What does a binder meet on this face of the target? The helices offer a greasy patch, with Leu18, Phe21, Met25, Met34 and Leu35, beside the acids Glu30 and Glu31. The strands add Leu55, Tyr57, Met62 and Leu66, mixed with charged residues such as Lys63, Glu65 and Arg114. Loops bring Val27, Pro61, Ile79 and Glu80. This is an Fh15-like fatty acid-binding protein from Haliotis, one of a family of small proteins that carry fatty acids.

The binder is a minibinder of 87 residues. Its first helix, its first strand and its third helix supply most of the contacts. Structures and outcomes alike are computed, not measured: each effect comes from comparing how well a structure prediction model rates the interfaces. Every variant is built on the incumbent, the best design so far, and its substitutions are kept only if it is predicted to do better.

Target sequence: MEKFNGKWELVPELYENLEAFSEKMGVTKEEVEMLRNAIMITTIKIEGNKQHMTLEYKGQPMKQELYFTEGEPLEYKGIEGSKMTSDYKWNGDRIAEKHKAEKEGTTKEWNVERYIEGEMLVAKSTKDDVSMIYKMKKI

Starting design: DEDAARELAKLLAFYAFSRLTTGGQTITFSDDDDDDDEERRRRRRRRLLRRYARILSSTNALSAGLRSSARDFREALAALLEEEEEE

Here is the predicted structure of the unmutated complex.
Amino acid sequence: MEKFNGKWELVPELYENLEAFSEKMGVTKEEVEMLRNAIMITTIKIEGNKQHMTLEYKGQPMKQELYFTEGEPLEYKGIEGSKMTSDYKWNGDRIAEKHKAEKEGTTKEWNVERYIEGEMLVAKSTKDDVSMIYKMKKI
Amino acid sequence: DEDAARELAKLLAFYAFSRLTTGGQTITFSDDDDDDDEERRRRRRRRLLRRYARILSSTNALSAGLRSSARDFREALAALLEEEEEE
């Protein structure tokens, strides 16, 4: 699990199936265009069964922070005002995530699997039978 | 004007990526100053939240979908400002 620790920078040219997955998640085509020109940075620190993760746009001070304990579902208020439930587990050499968002009687569920491939941090997000991939390089 | 439009695009991309990936839990700001003066950090945080909320209110040339996203994110930042004032 220590192989995930570090600072990772998104390579926006390496998205796979971003448009179809974004449609499933309710993200507009205009927003997808912005994502293709955006560089995000994620910092991951795993210590035992605990994980601290941040997300930021490169060069901006605003961050999102997430604190999880493996196998302990966390309920929190999501950035869009939803009731989030997120569950993180170590699955061999991968991080397996389950996410649920509830807002005004609507429920959205998706999974994320994170793994190292070569020197890249890879994330595969899946909702129903639609998946996307994004990749980050260590900086 | 051009700087504001560029910042708006970055904020909307950040918001979209968060919604596609983890949903985001807590919004914080980097401590580039690394100042142990807690009141100074609070003032900087308030100033940045206000600045970004103003940028998200600047909706000229945005599509309806982007205006809706900007409004939603602005409301989330406004809620954080209210929490800061209660402390």

## Variant 1: positions 30 and 73

What if the loop residue Ser30 gains a charge, p.Ser30Asp, while Phe73 in the third helix is trimmed, p.Phe73Val? Together they are predicted to destabilize the complex, so the incumbent stays. Phe73 lies against the target's Met62 and Ile79, whereas Val73 makes no steady contact with the target. Asp30 keeps Ser30's backbone pairing with the target's Pro61. The smaller side chain probably gives up useful hydrophobic contact.

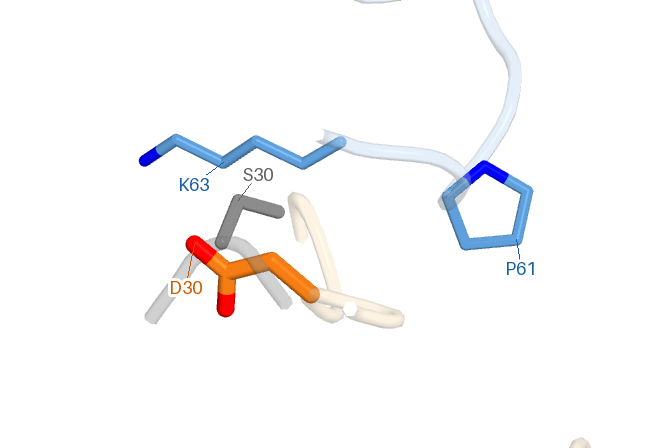
Close-up of p.Ser30Asp with the target's Pro61 and Lys63; the old side chain is gray, the new one orange and the target's residues blue. These views use one predicted model apiece and draw its polar contacts as dashes; the description keeps to bonds found in a majority of the models.

## Variant 2: positions 22 and 26

Can a loop lose its side chain, p.Thr22Gly, while the neighboring strand gains an acid, p.Thr26Glu? This pair is predicted to stabilize the complex, and both substitutions carry forward. Gly22 keeps the backbone hydrogen bond to the target's Tyr76 but gives up contact with its Leu66. Glu26 keeps the backbone pairing with the target's Glu65 and now also touches that residue's side chain. Two acids side by side are no obvious benefit, so the contacts don't explain the gain.

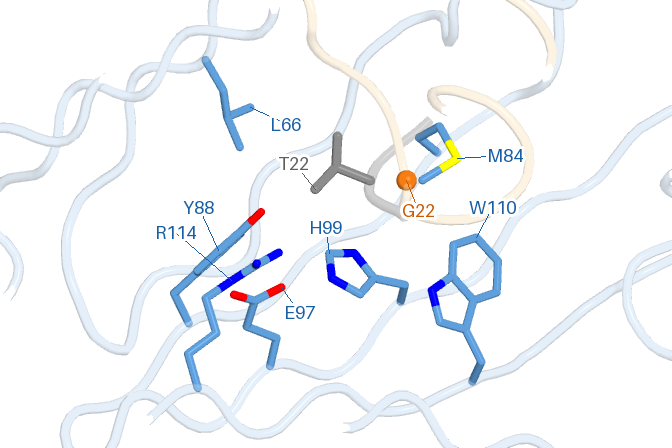
Close-up of p.Thr22Gly with the target's Leu66, Met84, Tyr88, Glu97, His99, Trp110 and Arg114.

## Variant 3: positions 12, 26, 29 and 69

How does the interface take four changes at once: p.Leu12Asn in the first helix, p.Glu26Gln and p.Phe29Leu in the strand, and p.Ser69Gln in the third helix? The set is predicted to destabilize the complex severely, and the incumbent stands. Leu12 sits on the target's Met34, Phe29 covers its Pro61 and Met62, and Ser69 hydrogen-bonds to its Glu31. The model finds no reliable placement for the new version, so its contacts can't be read. Polar Asn12 facing a greasy methionine is one plausible weakness.

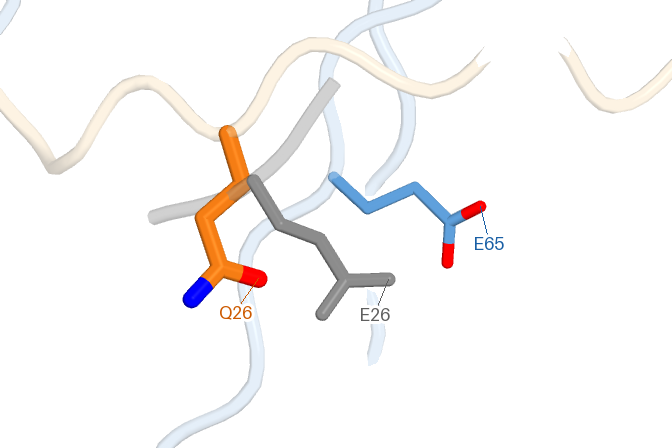
Close-up of p.Glu26Gln with the target's Glu65.

## Variant 4: positions 28 and 52

Does it matter if the strand's Thr28 loses a methyl group, p.Thr28Ser, and Tyr52 in the second helix grows, p.Tyr52Trp? The combination is predicted to destabilize the complex, and neither substitution is kept. Ser28 holds every contact Thr28 has with the target's Lys63 and Glu65. Trp52 keeps the target's Met62 and adds Pro61, but Phe29 loses its hold on both. The bulkier ring may be displacing Phe29.

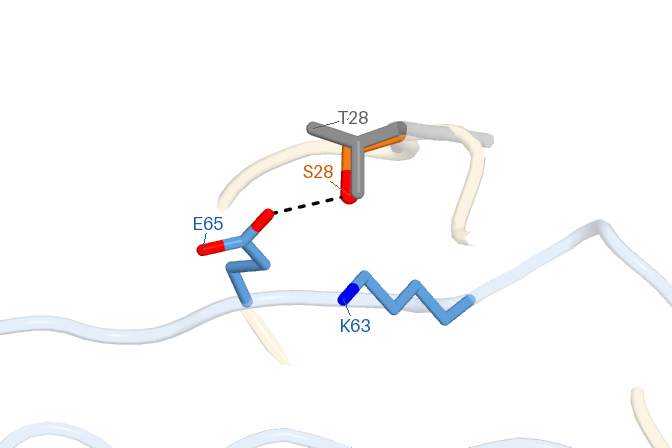
Close-up of p.Thr28Ser with the target's Lys63 and Glu65.

## Variant 5: positions 10, 17, 24 and 63

What follows when the first helix swaps a charge for a ring, p.Lys10Phe, and a ring for an amide, p.Phe17Gln, while p.Gly24Val and p.Ser63Gly alter two loops? The complex is predicted to be neither stabilized nor destabilized to any clear degree, so the incumbent stays. Phe10 adds the target's Met62 to Tyr57 and Gln60. Gln17 keeps only Met40 from a set that included Leu10, Leu35, Leu55 and Tyr134. Val24 reaches the target's Gln64 and Ile79, while Gly63 leaves Glu30. Gains and losses may simply cancel.

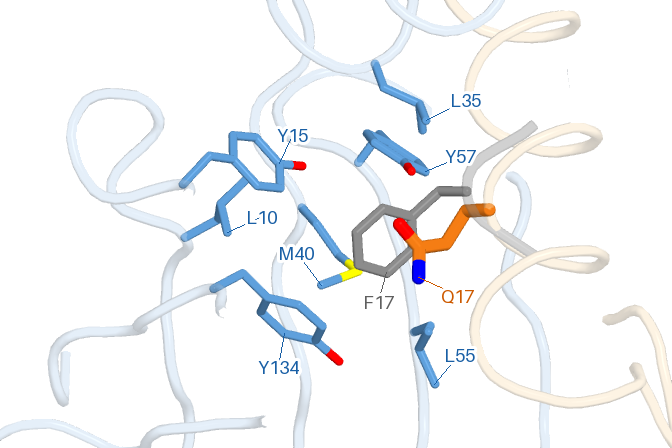
Close-up of p.Phe17Gln with the target's Leu10, Tyr15, Leu35, Met40, Leu55, Tyr57 and Tyr134.

## Variant 6: positions 9, 13, 20 and 77

Can the first helix accept p.Ala9Ser, p.Ala13Gly and p.Leu20Glu, with p.Leu77Phe in the third? No: this variant is predicted to destabilize the complex by a wide margin, and the incumbent remains. Leu20 nestles among the target's Phe21, Ser22, Met25, Val27 and Met132, Ala13 meets Met34 and Tyr57, and Leu77 meets Met62. No trustworthy pose replaces these contacts. A negative charge in Leu20's greasy pocket is a likely contributor.

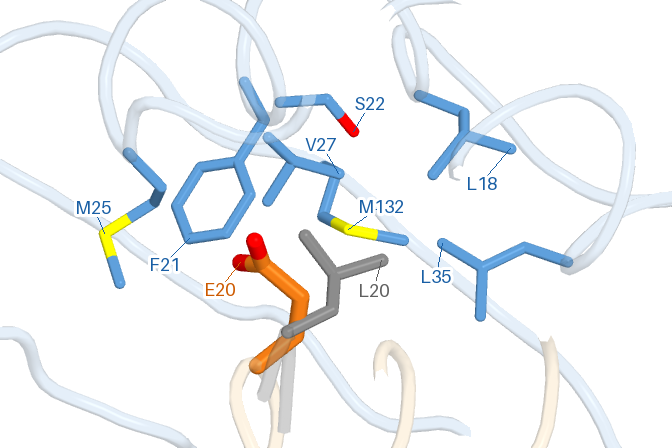
Close-up of p.Leu20Glu with the target's Leu18, Phe21, Ser22, Met25, Val27, Leu35 and Met132.

## Variant 7: positions 12, 25, 29 and 65

What if positive charges enter the first helix and the strand, p.Leu12Lys and p.Gln25Lys, alongside p.Phe29Met and, at the start of the third helix, p.Gly65Gln? A large loss is the answer: the variant is predicted to destabilize the complex, and nothing carries forward. Gln25 uses its side chain to hydrogen-bond to the backbone of the target's Tyr67 and lies against Leu66, Leu74 and Tyr76. Gly65 has no steady contact to lose. The new arrangement is again unresolved, but Lys12 would put a charge where Leu12 meets the target's Met34, which probably hurts.

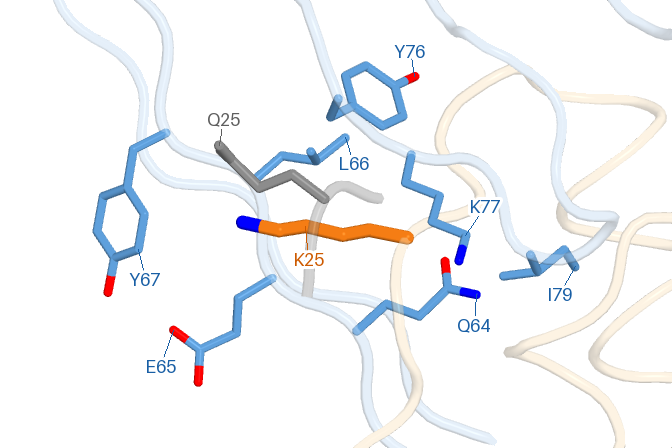
Close-up of p.Gln25Lys with the target's Gln64, Glu65, Leu66, Tyr67, Tyr76, Lys77 and Ile79.

## Variant 8: positions 20, 26, 53 and 73

Would a larger greasy residue serve at position 20, p.Leu20Phe, with p.Glu26Ala, p.Ala53Ile in the second helix and p.Phe73Leu? As a group, these are predicted to destabilize the complex, and the incumbent holds. Phe20 gains the target's Leu18 and Leu35 and loses only Ser22. Ala26 keeps the backbone pairing with Glu65 but not the side-chain contact. Leu73 loses Met62 and Ile79, and position 53 makes no steady contact either way. The shortfall at position 73 may outweigh what Phe20 gains.

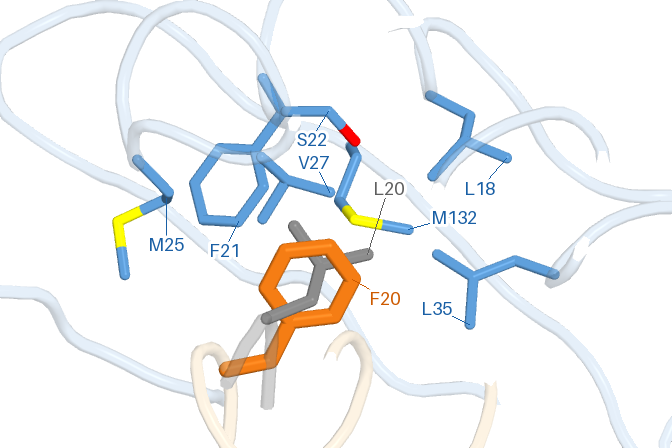
Close-up of p.Leu20Phe with the target's Leu18, Phe21, Ser22, Met25, Val27, Leu35 and Met132.

## Variant 9: positions 16 and 20

Can bulk be moved along the helix, with p.Ala16Val adding some and p.Leu20Ala removing more? The exchange is predicted to destabilize the complex strongly, and the incumbent stays. Val16 keeps the target's Glu31 and Leu35 and gains Val27. Ala20, however, only grazes Phe21, Met25 and Trp110, and the binder's Arg19 loses its salt bridge with the target's Glu80. The small Ala20 most likely leaves the greasy pocket underfilled.

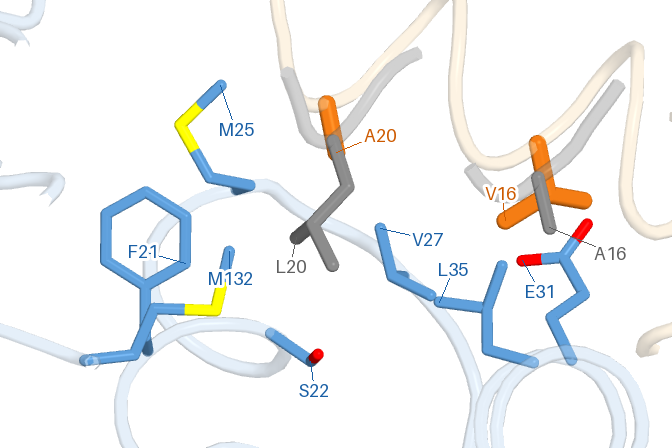
Close-up of p.Leu20Ala and p.Ala16Val with the target's Phe21, Ser22, Met25, Val27, Glu31, Leu35 and Met132.

## Variant 10: positions 10, 18, 21 and 66

What if p.Lys10Phe returns, now with p.Ser18Ala and p.Thr21Asn in the same helix and p.Leu66Thr in the third? Here the complex is predicted to be stabilized, and all four substitutions join the incumbent. Phe10 again adds the target's Met62. Ala18 gives up a hydrogen bond to Gln64 but keeps Ile79. Asn21 hydrogen-bonds to the target's Arg114 and Tyr134, and Thr66 trades contacts with Glu30, Glu31 and Met34 for hydrogen bonds to Thr28 and Glu30. Polar side chains probably suit these polar neighbors, though no single substitution can claim the gain.

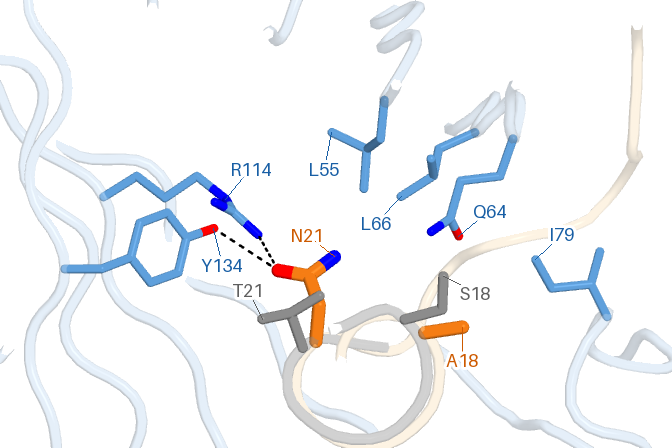
Close-up of p.Thr21Asn and p.Ser18Ala with the target's Leu55, Gln64, Leu66, Ile79, Arg114 and Tyr134.

## Variant 11: positions 9, 16, 26 and 83

Should Glu26 become a base facing the target's Glu65, p.Glu26Lys, together with p.Ala9Arg, p.Ala16Leu and, in the third helix, p.Glu83Ala? The set is predicted to destabilize the complex heavily, so it is dropped. Lys26 keeps the backbone pairing but makes no side-chain contact with Glu65, despite its opposite charge. Leu16 gains the target's Val27, Arg9 merely brushes Met34, and position 83 has no steady contact before or after. Arg19 now sits near the target's Lys108, and that repulsion may contribute.

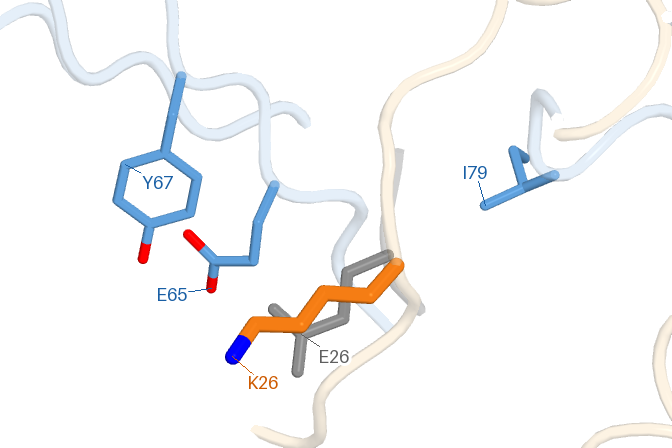
Close-up of p.Glu26Lys with the target's Glu65, Tyr67 and Ile79.

## Variant 12: positions 14 and 52

Is a greasy side chain enough, or does the ring matter, when p.Phe14Ile is paired with p.Tyr52Met? The pair is predicted to destabilize the complex to a large degree, and the incumbent is unchanged. Phe14 spans the target's Tyr57, Met62, Lys63, Gln64 and Ile79; Ile14 keeps only the first two. Met52 still meets Met62. The smaller, ringless Ile14 probably covers too little surface.

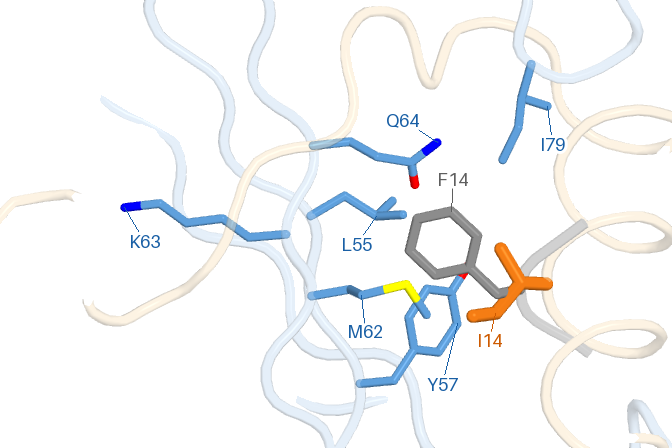
Close-up of p.Phe14Ile with the target's Leu55, Tyr57, Met62, Lys63, Gln64 and Ile79.

## Variant 13: positions 16, 23, 25 and 52

What do greasier choices do: p.Ala16Leu, p.Gly23Met, p.Gln25Leu and p.Tyr52Val? They are predicted to destabilize the complex, and by a lot, so none is kept. Met23 gains the target's Met53, Leu55, Gln64 and Leu66 but loses its backbone hydrogen bond to Tyr76. At position 25, the backbone pairing moves from Glu65 to Lys77, and the side chain's hydrogen bond to Tyr67 disappears. Val52 no longer reaches Met62. Leucine cannot replace glutamine's side-chain hydrogen bond, a likely part of the cost.

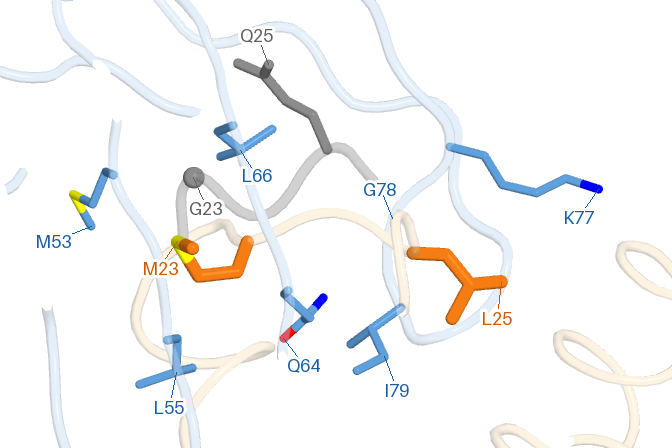
Close-up of p.Gln25Leu and p.Gly23Met, the old binder laid onto the new pose, with the target's Met53, Leu55, Gln64, Leu66, Lys77, Gly78 and Ile79.

## Variant 14: positions 10 and 29

Will a more polar ring do at position 10, p.Phe10His, with p.Phe29Met in the strand? The complex is predicted to be destabilized, and the incumbent keeps both phenylalanines. Met29 still covers the target's Pro61 and Met62. His10 leaves Tyr57 and Met62, only skimming Ala38, Lys58 and Gln60. Histidine's greater polarity probably suits that greasy pair less well.

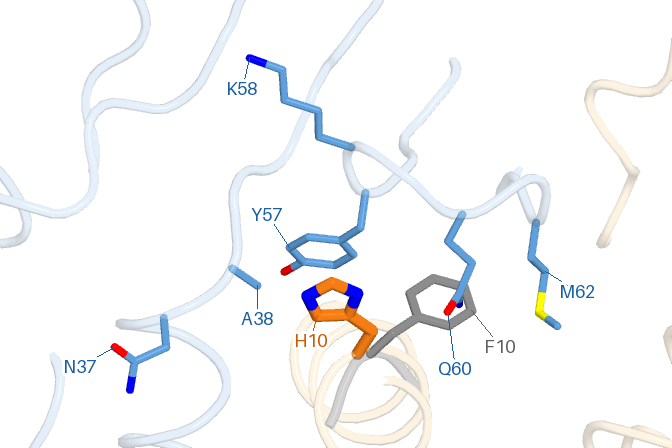
Close-up of p.Phe10His with the target's Asn37, Ala38, Tyr57, Lys58, Gln60 and Met62.

## Variant 15: positions 14, 17, 23 and 28

Can new hydroxyls, p.Phe17Tyr and p.Gly23Tyr, make up for p.Phe14Ala and p.Thr28Gln? Far from it: the variant is predicted to destabilize the complex greatly, and the incumbent stands. Tyr17 keeps all of Phe17's contacts and adds a hydrogen bond to the target's Tyr134, while Tyr23 gains Met53 and Arg114. But Ala14 retains only Tyr57, and Gln28 loses its contacts with Glu65. Removing Phe14's large ring is the likeliest weakness.

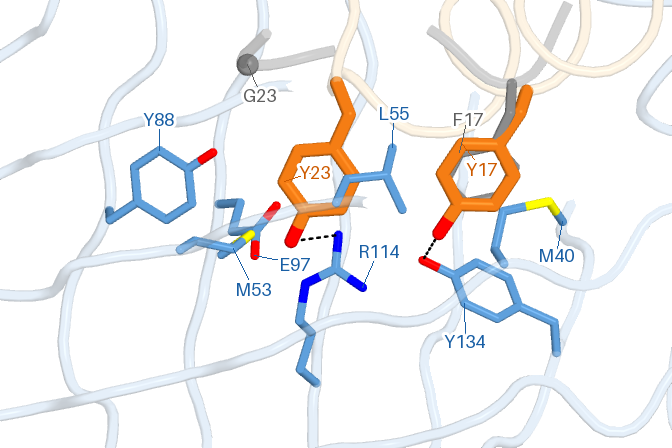
Close-up of p.Phe17Tyr and p.Gly23Tyr with the target's Met40, Met53, Leu55, Tyr88, Glu97, Arg114 and Tyr134.

## Variant 16: positions 7, 24, 62 and 72

What happens when p.Glu7Leu and p.Asp72Phe remove charges from two helices, while p.Gly24Pro and p.Leu62Ala change two loops? The result is predicted to destabilize the complex markedly, and nothing is carried forward. Phe72 gains the target's Ile79 but gives up Asp72's salt bridge with Lys103. Pro24 exchanges backbone pairing with Ile79 for a backbone hydrogen bond to Gln64. Ala62 loses Glu30, and Leu7 makes only fleeting contact with Met62. Losing the charge opposite Lys103 probably costs something.

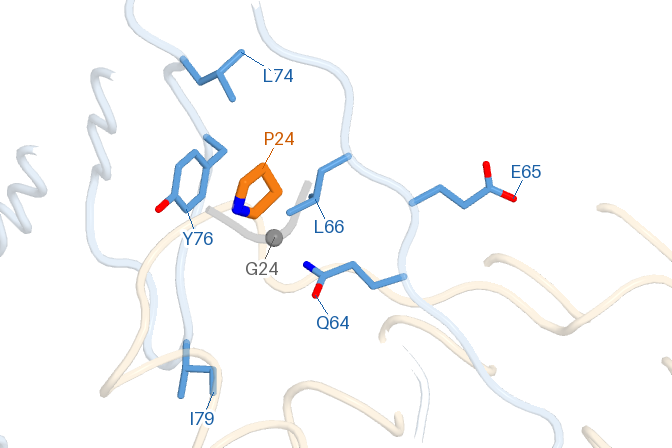
Close-up of p.Gly24Pro with the target's Gln64, Glu65, Leu66, Leu74, Tyr76 and Ile79.

## Variant 17: positions 22 and 30

Does the bare loop have room for a large ring, p.Gly22Trp, beside p.Ser30Gln? The two are predicted to destabilize the complex, and the incumbent remains. Trp22 gains firm contact with the target's Met53, Leu55 and Leu66, and Gln30 keeps Ser30's contacts with Pro61. Yet Gly23 loses its backbone hydrogen bond to Tyr76. The added bulk may disturb the loop more than its contacts repay.

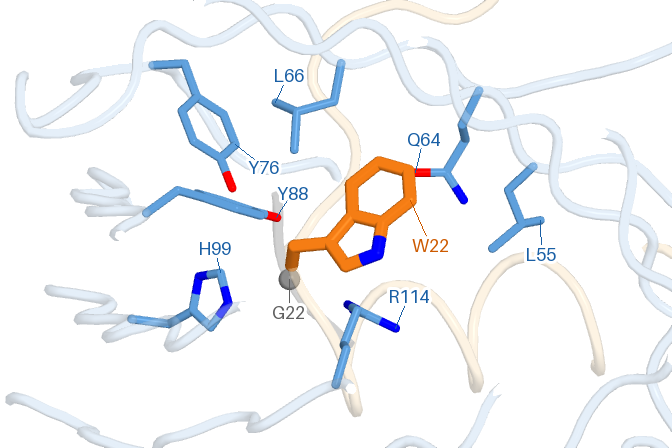
Close-up of p.Gly22Trp with the target's Leu55, Gln64, Leu66, Tyr76, Tyr88, His99 and Arg114.

## The design that remains

The overall best is the incumbent set by Variant 10. It carries p.Lys10Phe, p.Ser18Ala, p.Thr21Asn, p.Thr22Gly, p.Thr26Glu and p.Leu66Thr, and its complex is predicted to be far more stable than the starting one.

Final design: DEDAARELAFLLAFYAFARLNGGGQEITFSDDDDDDDEERRRRRRRRLLRRYARILSSTNALSAGTRSSARDFREALAALLEEEEEE

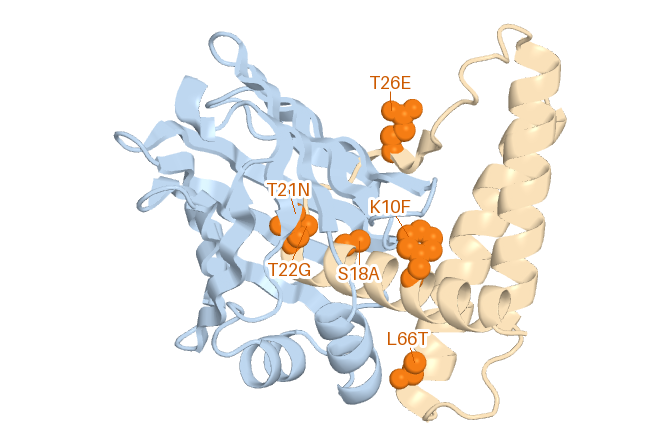
The whole final complex, with the target pale blue, the binder pale orange, and the side chains that differ from the start shown as orange spheres.

## What this target wants from a binder

No substitution is tested alone, so these lessons are what the predictions favor, not proofs. The first helix carries the greasy core. Position 20 favors leucine: alanine, glutamate and even phenylalanine all appear in losing variants. Position 14 favors phenylalanine's broad ring, and position 12 a greasy side chain over a polar or charged one. Phenylalanine suits position 10, beside the target's Tyr57 and Met62, better than histidine appears to. Position 16 favors small alanine, since valine and leucine gain contact but only in losing variants.

At the edges, polar partners look useful: Asn21 near the target's Arg114 and Tyr134, Thr66 near Glu30, and Asp72 opposite Lys103. In the loop, glycine is favored at 22 and 23, where larger residues gain contacts without a predicted benefit. In the strand, Gln25 and Thr28 combine backbone pairing with side-chain hydrogen bonds. Glu26 is favored too, for reasons the contacts leave open.

What should be avoided? Charge in the greasy pocket, small residues where a large one fills it, and bulk in the tight loop. Above all, avoid counting contacts as proof: several losing variants gain them, and losing most of Phe17's contacts comes in a variant with no clear change.